# A nanobody against the helical face of FAM136A

A lone aspartate stands out among the glutamines, alanines, valines and leucines on one helical face of FAM136A from Trebouxiophyceae. That face was the target for a series of nanobody variants, each made from the running best and compared with it. All structures and outcomes here were computed by comparing predicted interfaces, and none was measured.

Target sequence: MADENRADGLRKSMEGMVDQLDKQAMRPLQKASFLCQAKCCDTAPSQAALQQCCGDCEQRVVVANQIINTSIREFQDRLQRCVQRCQDKAQEQLSATPSQKEVEKAQKLLSTCAADCAQEYEKQVPKLHKDITARLQQLK

Starting nanobody: QLQLVESGGGLVQAGGSMRLSCAASRNIFLYTVGWHRQAPGKQRELVAKINFGRTDYADSVKGRFTISRDNTKNTVYLQMNSLKVEDTAVYYCAASLPFLEDAYWGQGTQVTVSS

Modelled complex:
């Protein structure tokens, strides 16, 4: 509830990055791939050769998607480790039979700590975007 | 890193009962833990979840299924009673972190309800 609102900035920043990567990098690569494949239809001497030709045309798009997905996954893994540490710290505050007050305090500690993780990682999205863009430019 | 392992699935006749277990590799008291299921050709759906003392159920299983937790064994259970053929699915256990709903998943256990 309140935690979701405090993570909105990170979610929006990541969505904006993905949108920009799509428009500025992926769509040009996909267009080049489709044009390459259209030429395959003119030149391939067999169905098997056509499939190989089209597959070769798609190689840069496949690699670009792998770069984006891997980079985002690694970023998300780091965020998850940050939040996981918050979870562990909050659980350490509880006795074996915690009272309702103990639980509420632990939940607030968890929520605050996790929000700090989200805000810290939001600040790192511009660097993530720059790093992905640099790697995609190496495909050109 | 939290690991979840489901067990207890199998074949059961309609009207029967079955209990699924989700064993966790660490203490899960503060996690929200849920059971999901995916029937053939359908999207995965949440069946039940537990967050401390609060439980929540899908309308299709209310009154028939009960989710519970044993913190001394780091285990969450799904007791399924009055089973129907439409309950046939692969059942998955999932645990959430703040902002990261369903961050950890088990491998699933098959439940088959025969008429």
């Amino acid at each position: 509830m309140a935690d979701e609102n405090r993570a909105d900035g990170l979610r929006k920043s990541m969505e904006g990055m993905v949108d920009q990567l799509d428009k500025q990098a992926m769509r040009p690569l996909q267009k080049a791939s489709f044009l390459c494949q259209a030429k395959c239809c003119d030149t391939a001497p067999s169905q098997a050769a056509l499939q190989q030709c089209c597959g070769d045309c798609e190689q840069r798009v496949v690699v670009a998607n792998q770069i984006i997905n891997t980079s985002i996954r690694e970023f998300q893994d780091r965020l998850q480790r940050c939040v996981q540490r918050c979870q562990d710290k909050a659980q350490e505050q509880l006795s074996a039979t915690p009272s309702q007050k103990e639980v509420e305090k632990a939940q607030k500690l968890l929520s605050t700590c996790a929000a700090d993780c989200a805000q810290e990682y939001e600040k790192q999205v511009p660097k993530l975007h720059k790093d992905i863009t640099a790697r995609l430019q190496q495909l050109k | 890193q939290l690991q979840l392992v489901e067990s207890g699935g199998g074949l059961v006749q309609a009207g029967g009962s079955m209990r699924l277990s989700c064993a966790a590799s660490r203490n899960i008291f503060l996690y929200t833990v849920g059971w999901h299921r995916q029937a053939p050709g359908k999207q995965r759906e949440l069946v039940a979840k537990i967050n401390f003392g609060r439980t929540d159920y899908a309308d299709s299983v209310k009154g028939r299924f009960t989710i519970s937790r044993d913190n001394t064994k780091n285990t969450v259970y799904l007791q399924m009673n009055s089973l129907k053929v439409e309950d046939t699915a692969v059942y998955y256990c999932a645990a959430s972190l703040p902002f990261l709903e369903d961050a950890y998943w088990g491998q699933g256990t098959q439940v088959t309800v025969s008429s």

In the starting model, the aspartate, Asp88, formed a salt bridge with Arg26 in the binder's CDR1. The rest of that loop lay around target Gln91 and Leu94, while CDR2 reached target Val103 and Gln107. CDR3 covered the surface around target Val83 and Ala114.

## CDR1 and the edges of the interface

Round 1 made the substitution Leu30Tyr in CDR1, where the leucine sat against target Ala90, Gln91, Leu94 and Ala106. When it was modeled, the complex was destabilized. No reliable pose emerged, but a likely explanation is that a long, rigid aromatic ring did not fit the space the leucine had occupied.

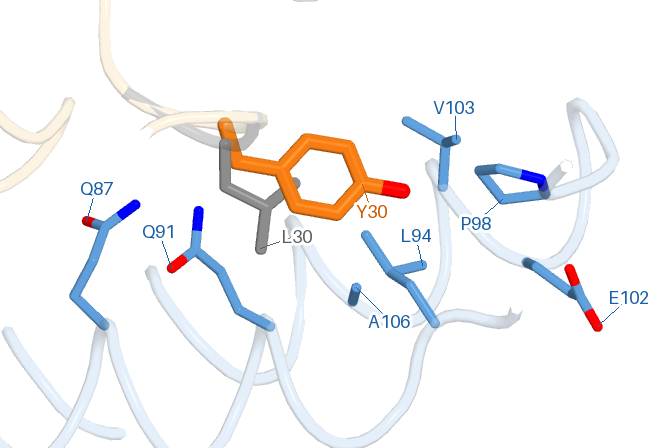
Leu30Tyr laid onto the earlier pose near target Gln91, Leu94 and Ala106, with the old side chain gray, the new one orange and target residues blue. Each close-up shows one of several predicted models, with close polar atoms joined by dashes; the text follows the consensus of the predictions, so the two can differ.

Round 2 tested Ala103Asn in CDR3, at an alanine that only grazed target Gln80. Taken on its own, the substitution appeared to disfavor predicted binding. The variant could not be placed with confidence, and so slight an original contact does little to explain the loss.

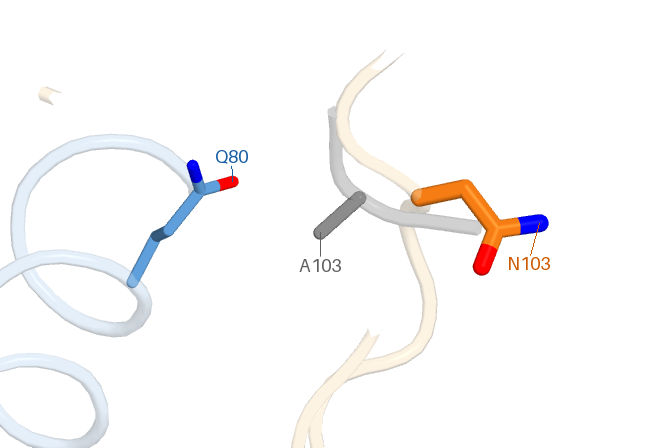
Ala103Asn laid onto the earlier pose beside target Gln80.

Round 3 returned to CDR1 with Ile28Lys, replacing a side chain that just brushed target Gln91. In the prediction, this rendered the binder less sticky toward the target. Its pose was uncertain and the contacts offer no clear cause, although the isoleucine may have helped to shape the loop.

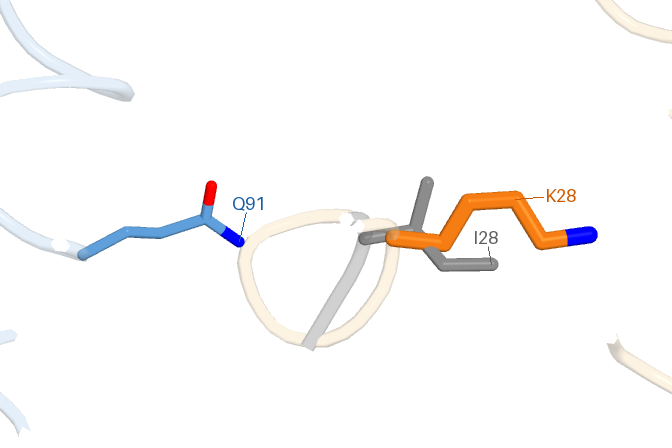
Ile28Lys laid onto the earlier pose beside target Gln91.

## CDR3 and the surface around target Val83

Binder Leu97 rested on target Val83 and Gln87, and round 4 shortened it with Leu97Val. The modeled complex was destabilized, and no dependable arrangement was found. Valine is still hydrophobic, but it branches closer to the backbone and may have fallen short of the surface that leucine reached.

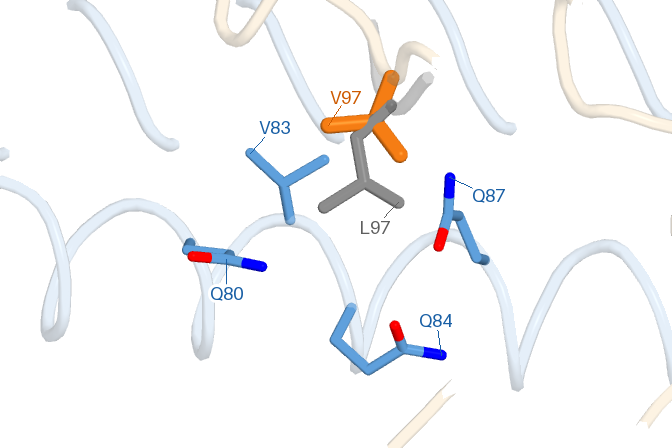
Leu97Val with target Gln80, Val83, Gln84 and Gln87.

Round 5 put a charge at that same contact with target Val83 and Gln87, through Leu97Glu. By itself, this appeared to disfavor computed binding. The geometry was unresolved, but a carboxylate pressed against a valine would probably give up water and receive little in return.

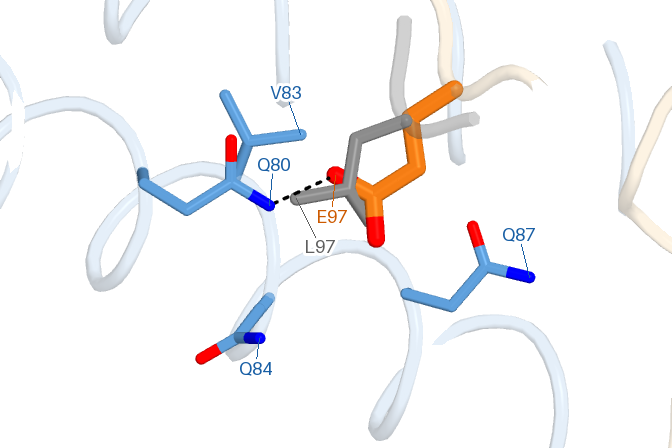
Leu97Glu with target Gln80, Val83, Gln84 and Gln87.

Round 6 moved one residue along to Pro98Gly, removing a ring that touched target Val83, Leu110 and Ala114. The binder was predicted to become less sticky and had no convincing pose. Glycine takes away both nonpolar surface and backbone restraint, and either loss could have been responsible.

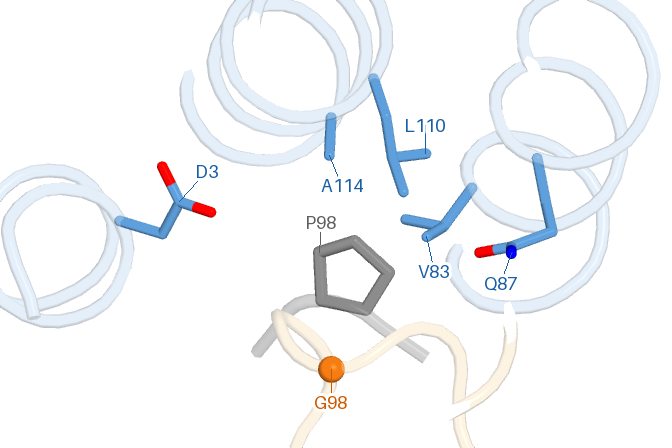
Pro98Gly laid onto the earlier pose near target Val83, Leu110 and Ala114.

Round 7 tested Tyr104Val. The tyrosine lay against target Gln80 and hydrogen-bonded to both Gln80 and Gln84. When valine was modeled there, the complex was destabilized. The variant's placement was unreliable, but a short side chain with no polar group would presumably forfeit those hydrogen bonds.

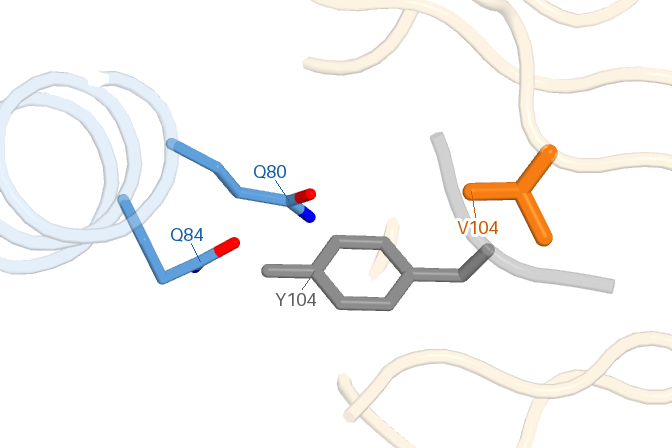
Tyr104Val with target Gln80 and Gln84.

Round 8 made Phe99Arg. The phenylalanine lay between Asp3, Glu4 and Ala7 near the target's N-terminus and Ala114, Ala115 and Ala118 farther along its chain. Taken alone, arginine appeared to disfavor predicted binding. No trustworthy pose showed it pairing with the nearby acids, and a long, charged side chain may have suited the alanine-rich surface poorly.

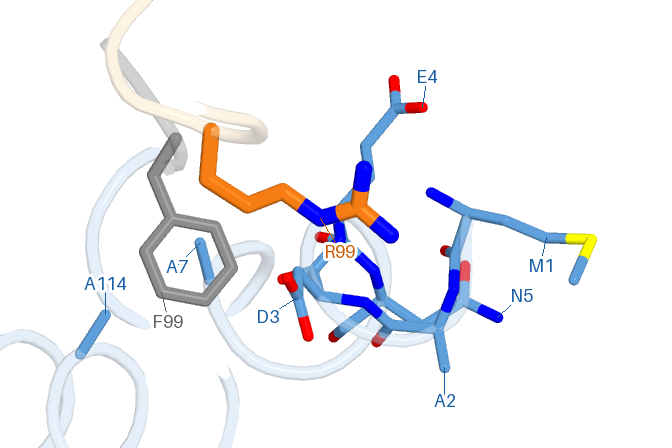
Phe99Arg laid onto the earlier pose near target Asp3, Glu4, Ala7 and Ala114.

Round 9 revisited the leucine on target Val83 and Gln87 with Leu97Asn. In the model, this left the binder less sticky, with no settled pose. Asparagine is close to leucine in size but polar. Together with the valine and glutamate results, this suggested that the position needed both leucine's reach and its hydrocarbon character.

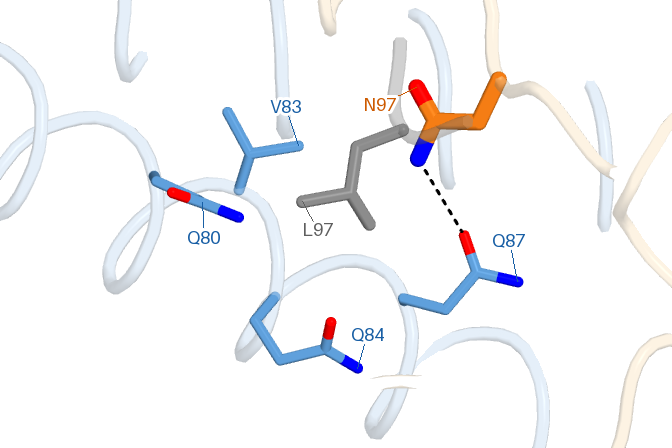
Leu97Asn with target Gln80, Val83, Gln84 and Gln87.

In round 10, Tyr104Asn replaced the ring that engaged target Gln80 and Gln84 with a small amide. The predicted complex was destabilized and its geometry was uncertain. Asparagine can form hydrogen bonds, yet it lost ground as valine had, so the tyrosine's length and flat packing surface probably mattered too.

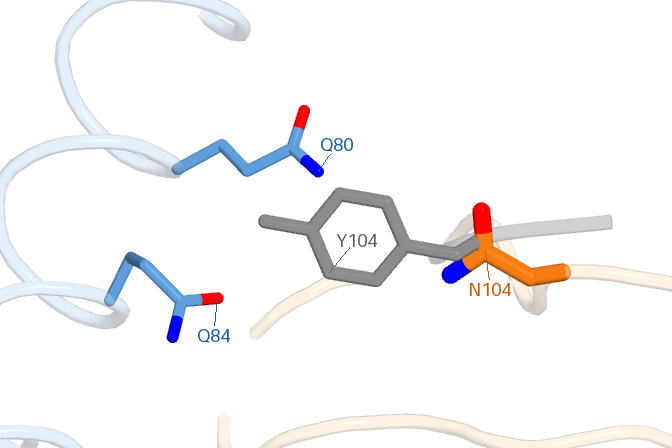
Tyr104Asn with target Gln80 and Gln84.

## CDR1 at target Asp88 and Leu94

Round 11 tested Arg26His, at the arginine that formed the salt bridge with target Asp88. On its own, the substitution appeared to weaken predicted binding. The new contacts could not be assigned, but histidine is shorter and mostly uncharged at neutral pH, making it an unlikely replacement in that ion pair.

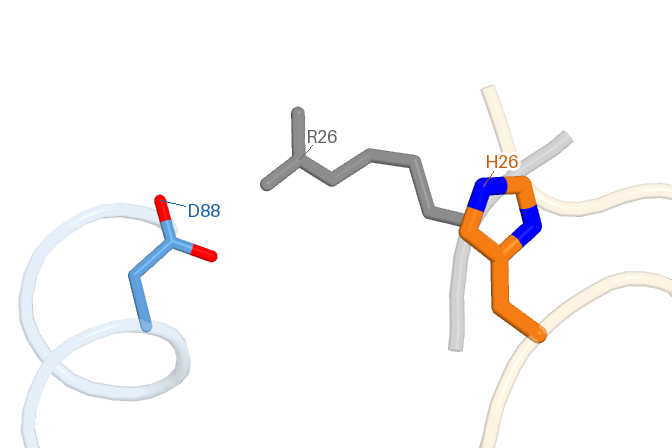
Arg26His with target Asp88.

Round 12 made Leu30Asp, at the leucine nestled among target Ala90, Gln91, Leu94 and Ala106. This rendered the modeled binder less sticky and left it without a credible pose. Burying an acid in that largely nonpolar patch was probably costly. With tyrosine also disfavored, a medium-sized aliphatic side chain seemed the best match.

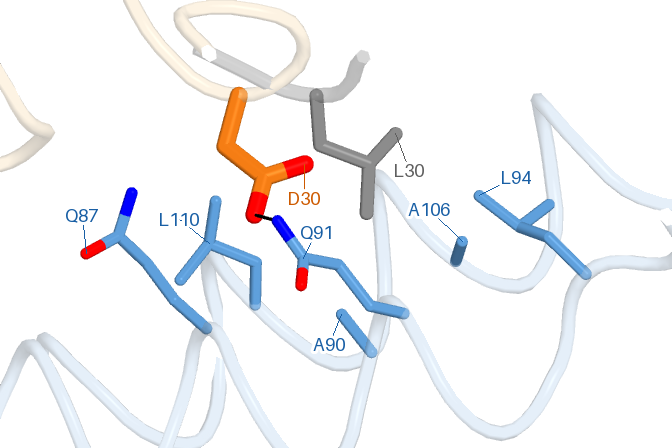
Leu30Asp with target Ala90, Gln91, Leu94 and Ala106.

## The tip of CDR3

Round 13 introduced Leu100Tyr, where the leucine leaned on target Gln80 and Val83. When it was modeled, the complex was destabilized, so the starting design remained the running best. The variant had no well-defined position, and the larger ring may have crowded the target helix.

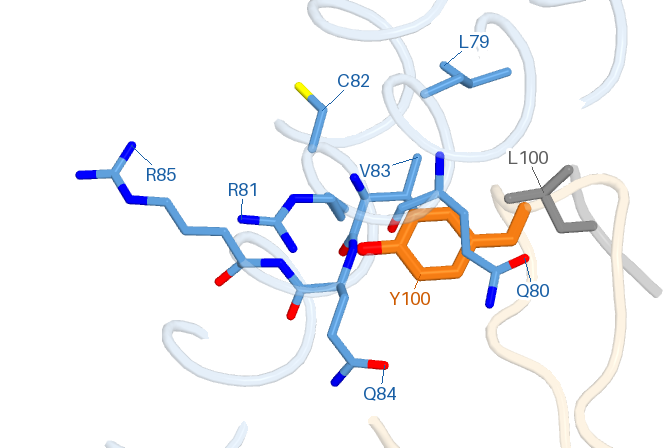
Leu100Tyr laid onto the earlier pose near target Leu79, Gln80, Val83 and Gln84.

Round 14 tested Phe99Val, at the ring spanning target Asp3, Glu4 and Ala7 on one side and Ala114, Ala115 and Ala118 on the other. Taken on its own, it appeared to favor predicted binding by a large margin, and the variant became the running best.

The valine kept contact with target Ala114 and Ala118, gave up Ala115 and the N-terminal residues, and picked up Leu79 and Val83. Next door, binder Pro98 exchanged target Ala114 for Ser111. A compact hydrophobic side chain could probably settle between the helices in a way that neither phenylalanine nor arginine could.

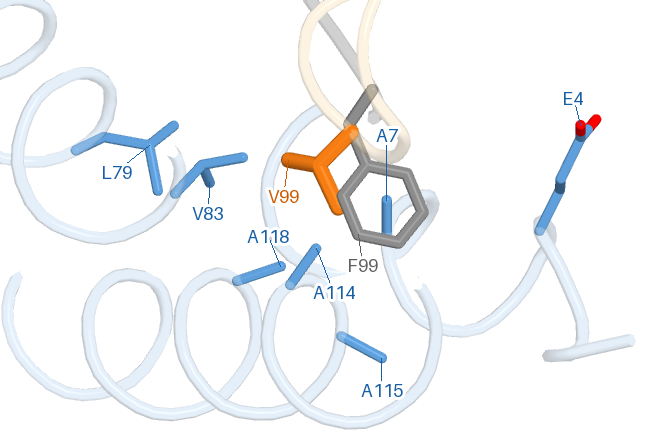
Phe99Val with target Glu4, Ala7, Leu79, Val83, Ala114, Ala115 and Ala118.

## CDR2 and CDR1, from target Val103 to Asp88

With Val99 carried forward, round 15 made Phe52Thr in CDR2. In the running best, this phenylalanine touched target Val103. The substitution rendered the binder less sticky in the prediction and was not kept.

Threonine reached both Val103 and Gln107 of the target, but contacts disappeared elsewhere. Binder Phe29 left target Pro98, the binder's own Pro98 left target Ser111, and binder Tyr104 lost its hydrogen bond to target Gln84. The aromatic ring may therefore have helped set how the whole nanobody was seated.

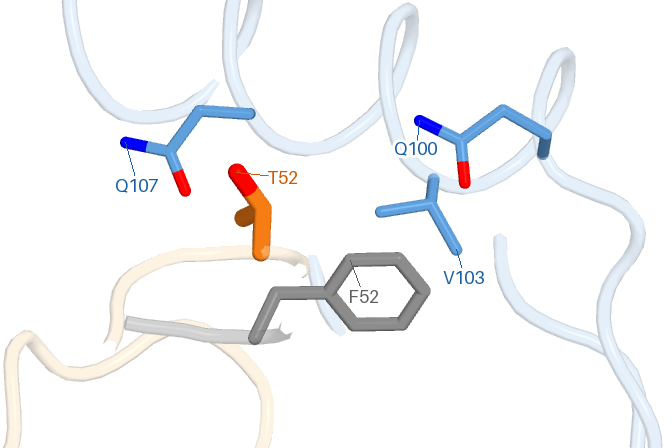
Phe52Thr with target Gln100, Val103 and Gln107.

Round 16 tested Arg26His in the Val99 background, where the arginine lay against target Gln84 as well as pairing with Asp88. The modeled complex was destabilized, and arginine stayed. Histidine made no persistent contact with the target, which supported the idea that losing the salt bridge had been costly in both backgrounds.

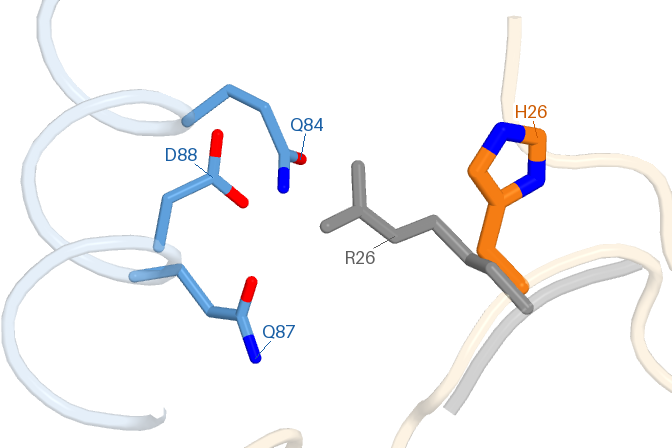
Arg26His with target Gln84, Gln87 and Asp88.

Round 17 made Phe29Ile in CDR1, where the ring covered Leu94 and Pro98 in a target loop and Val103 on the following helix. By itself, the substitution appeared to favor computed binding, and it joined Val99 in the running best. Isoleucine retained only the contact with target Pro98, so the contacts do not explain the gain. A smaller side chain may simply have been easier to accommodate beside the loop.

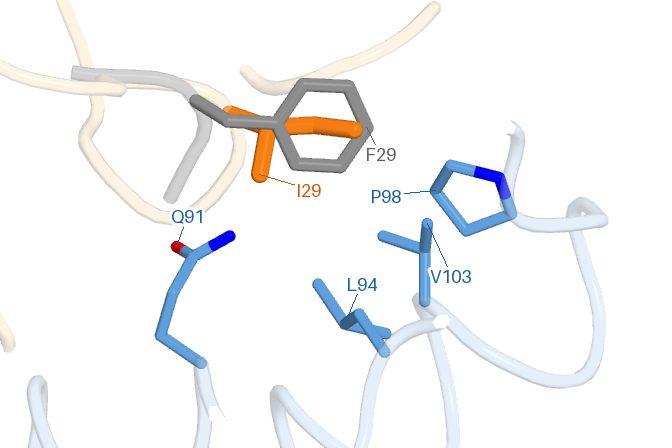
Phe29Ile with target Gln91, Leu94, Pro98 and Val103.

## The whole interface

The best design overall carried Phe99Val and Phe29Ile. It ranked far above the start in predicted binding, and its interface was modeled with moderate confidence.

Final nanobody: QLQLVESGGGLVQAGGSMRLSCAASRNIILYTVGWHRQAPGKQRELVAKINFGRTDYADSVKGRFTISRDNTKNTVYLQMNSLKVEDTAVYYCAASLPVLEDAYWGQGTQVTVSS

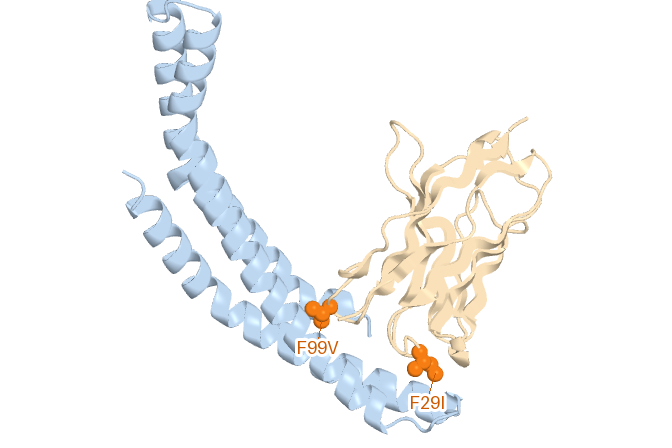
The whole final complex, with the target pale blue, the binder pale orange and the side chains changed by Phe29Ile and Phe99Val as orange spheres.

The predictions favored a binder that met this target with hydrophobic side chains of modest size. In CDR3, that meant leucine at 97 against target Val83 and Gln87, proline at 98 against target Leu110 and Ser111, and leucine at 100 against target Leu79, Gln80 and Val83. The largest gain came from a compact valine at 99, among target Leu79, Val83, Ala114 and Ala118. In CDR1, leucine was preferred at 30, and isoleucine over phenylalanine at 29.

Around that core, the models favored side chains long enough to reach polar partners: arginine at 26 for target Asp88, and tyrosine at 104 for target Gln80 and Gln84. Phenylalanine at 52, on target Gln100 and Val103, was preferred to threonine. Binder Tyr31 and Asn51 hydrogen-bonded to target Gln84 and Gln107, respectively, although neither was varied.

The predictions argued against charged or polar replacements in the hydrophobic contacts at binder positions 30, 97 and 99, and against aromatic bulk at 29, 30, 99 and 100. They also disfavored trimming Leu97, Pro98 or Tyr104, so smaller was not always better. Even binder Ile28 and Ala103, which scarcely met the target at the start, were preferred to the polar residues tried in their place.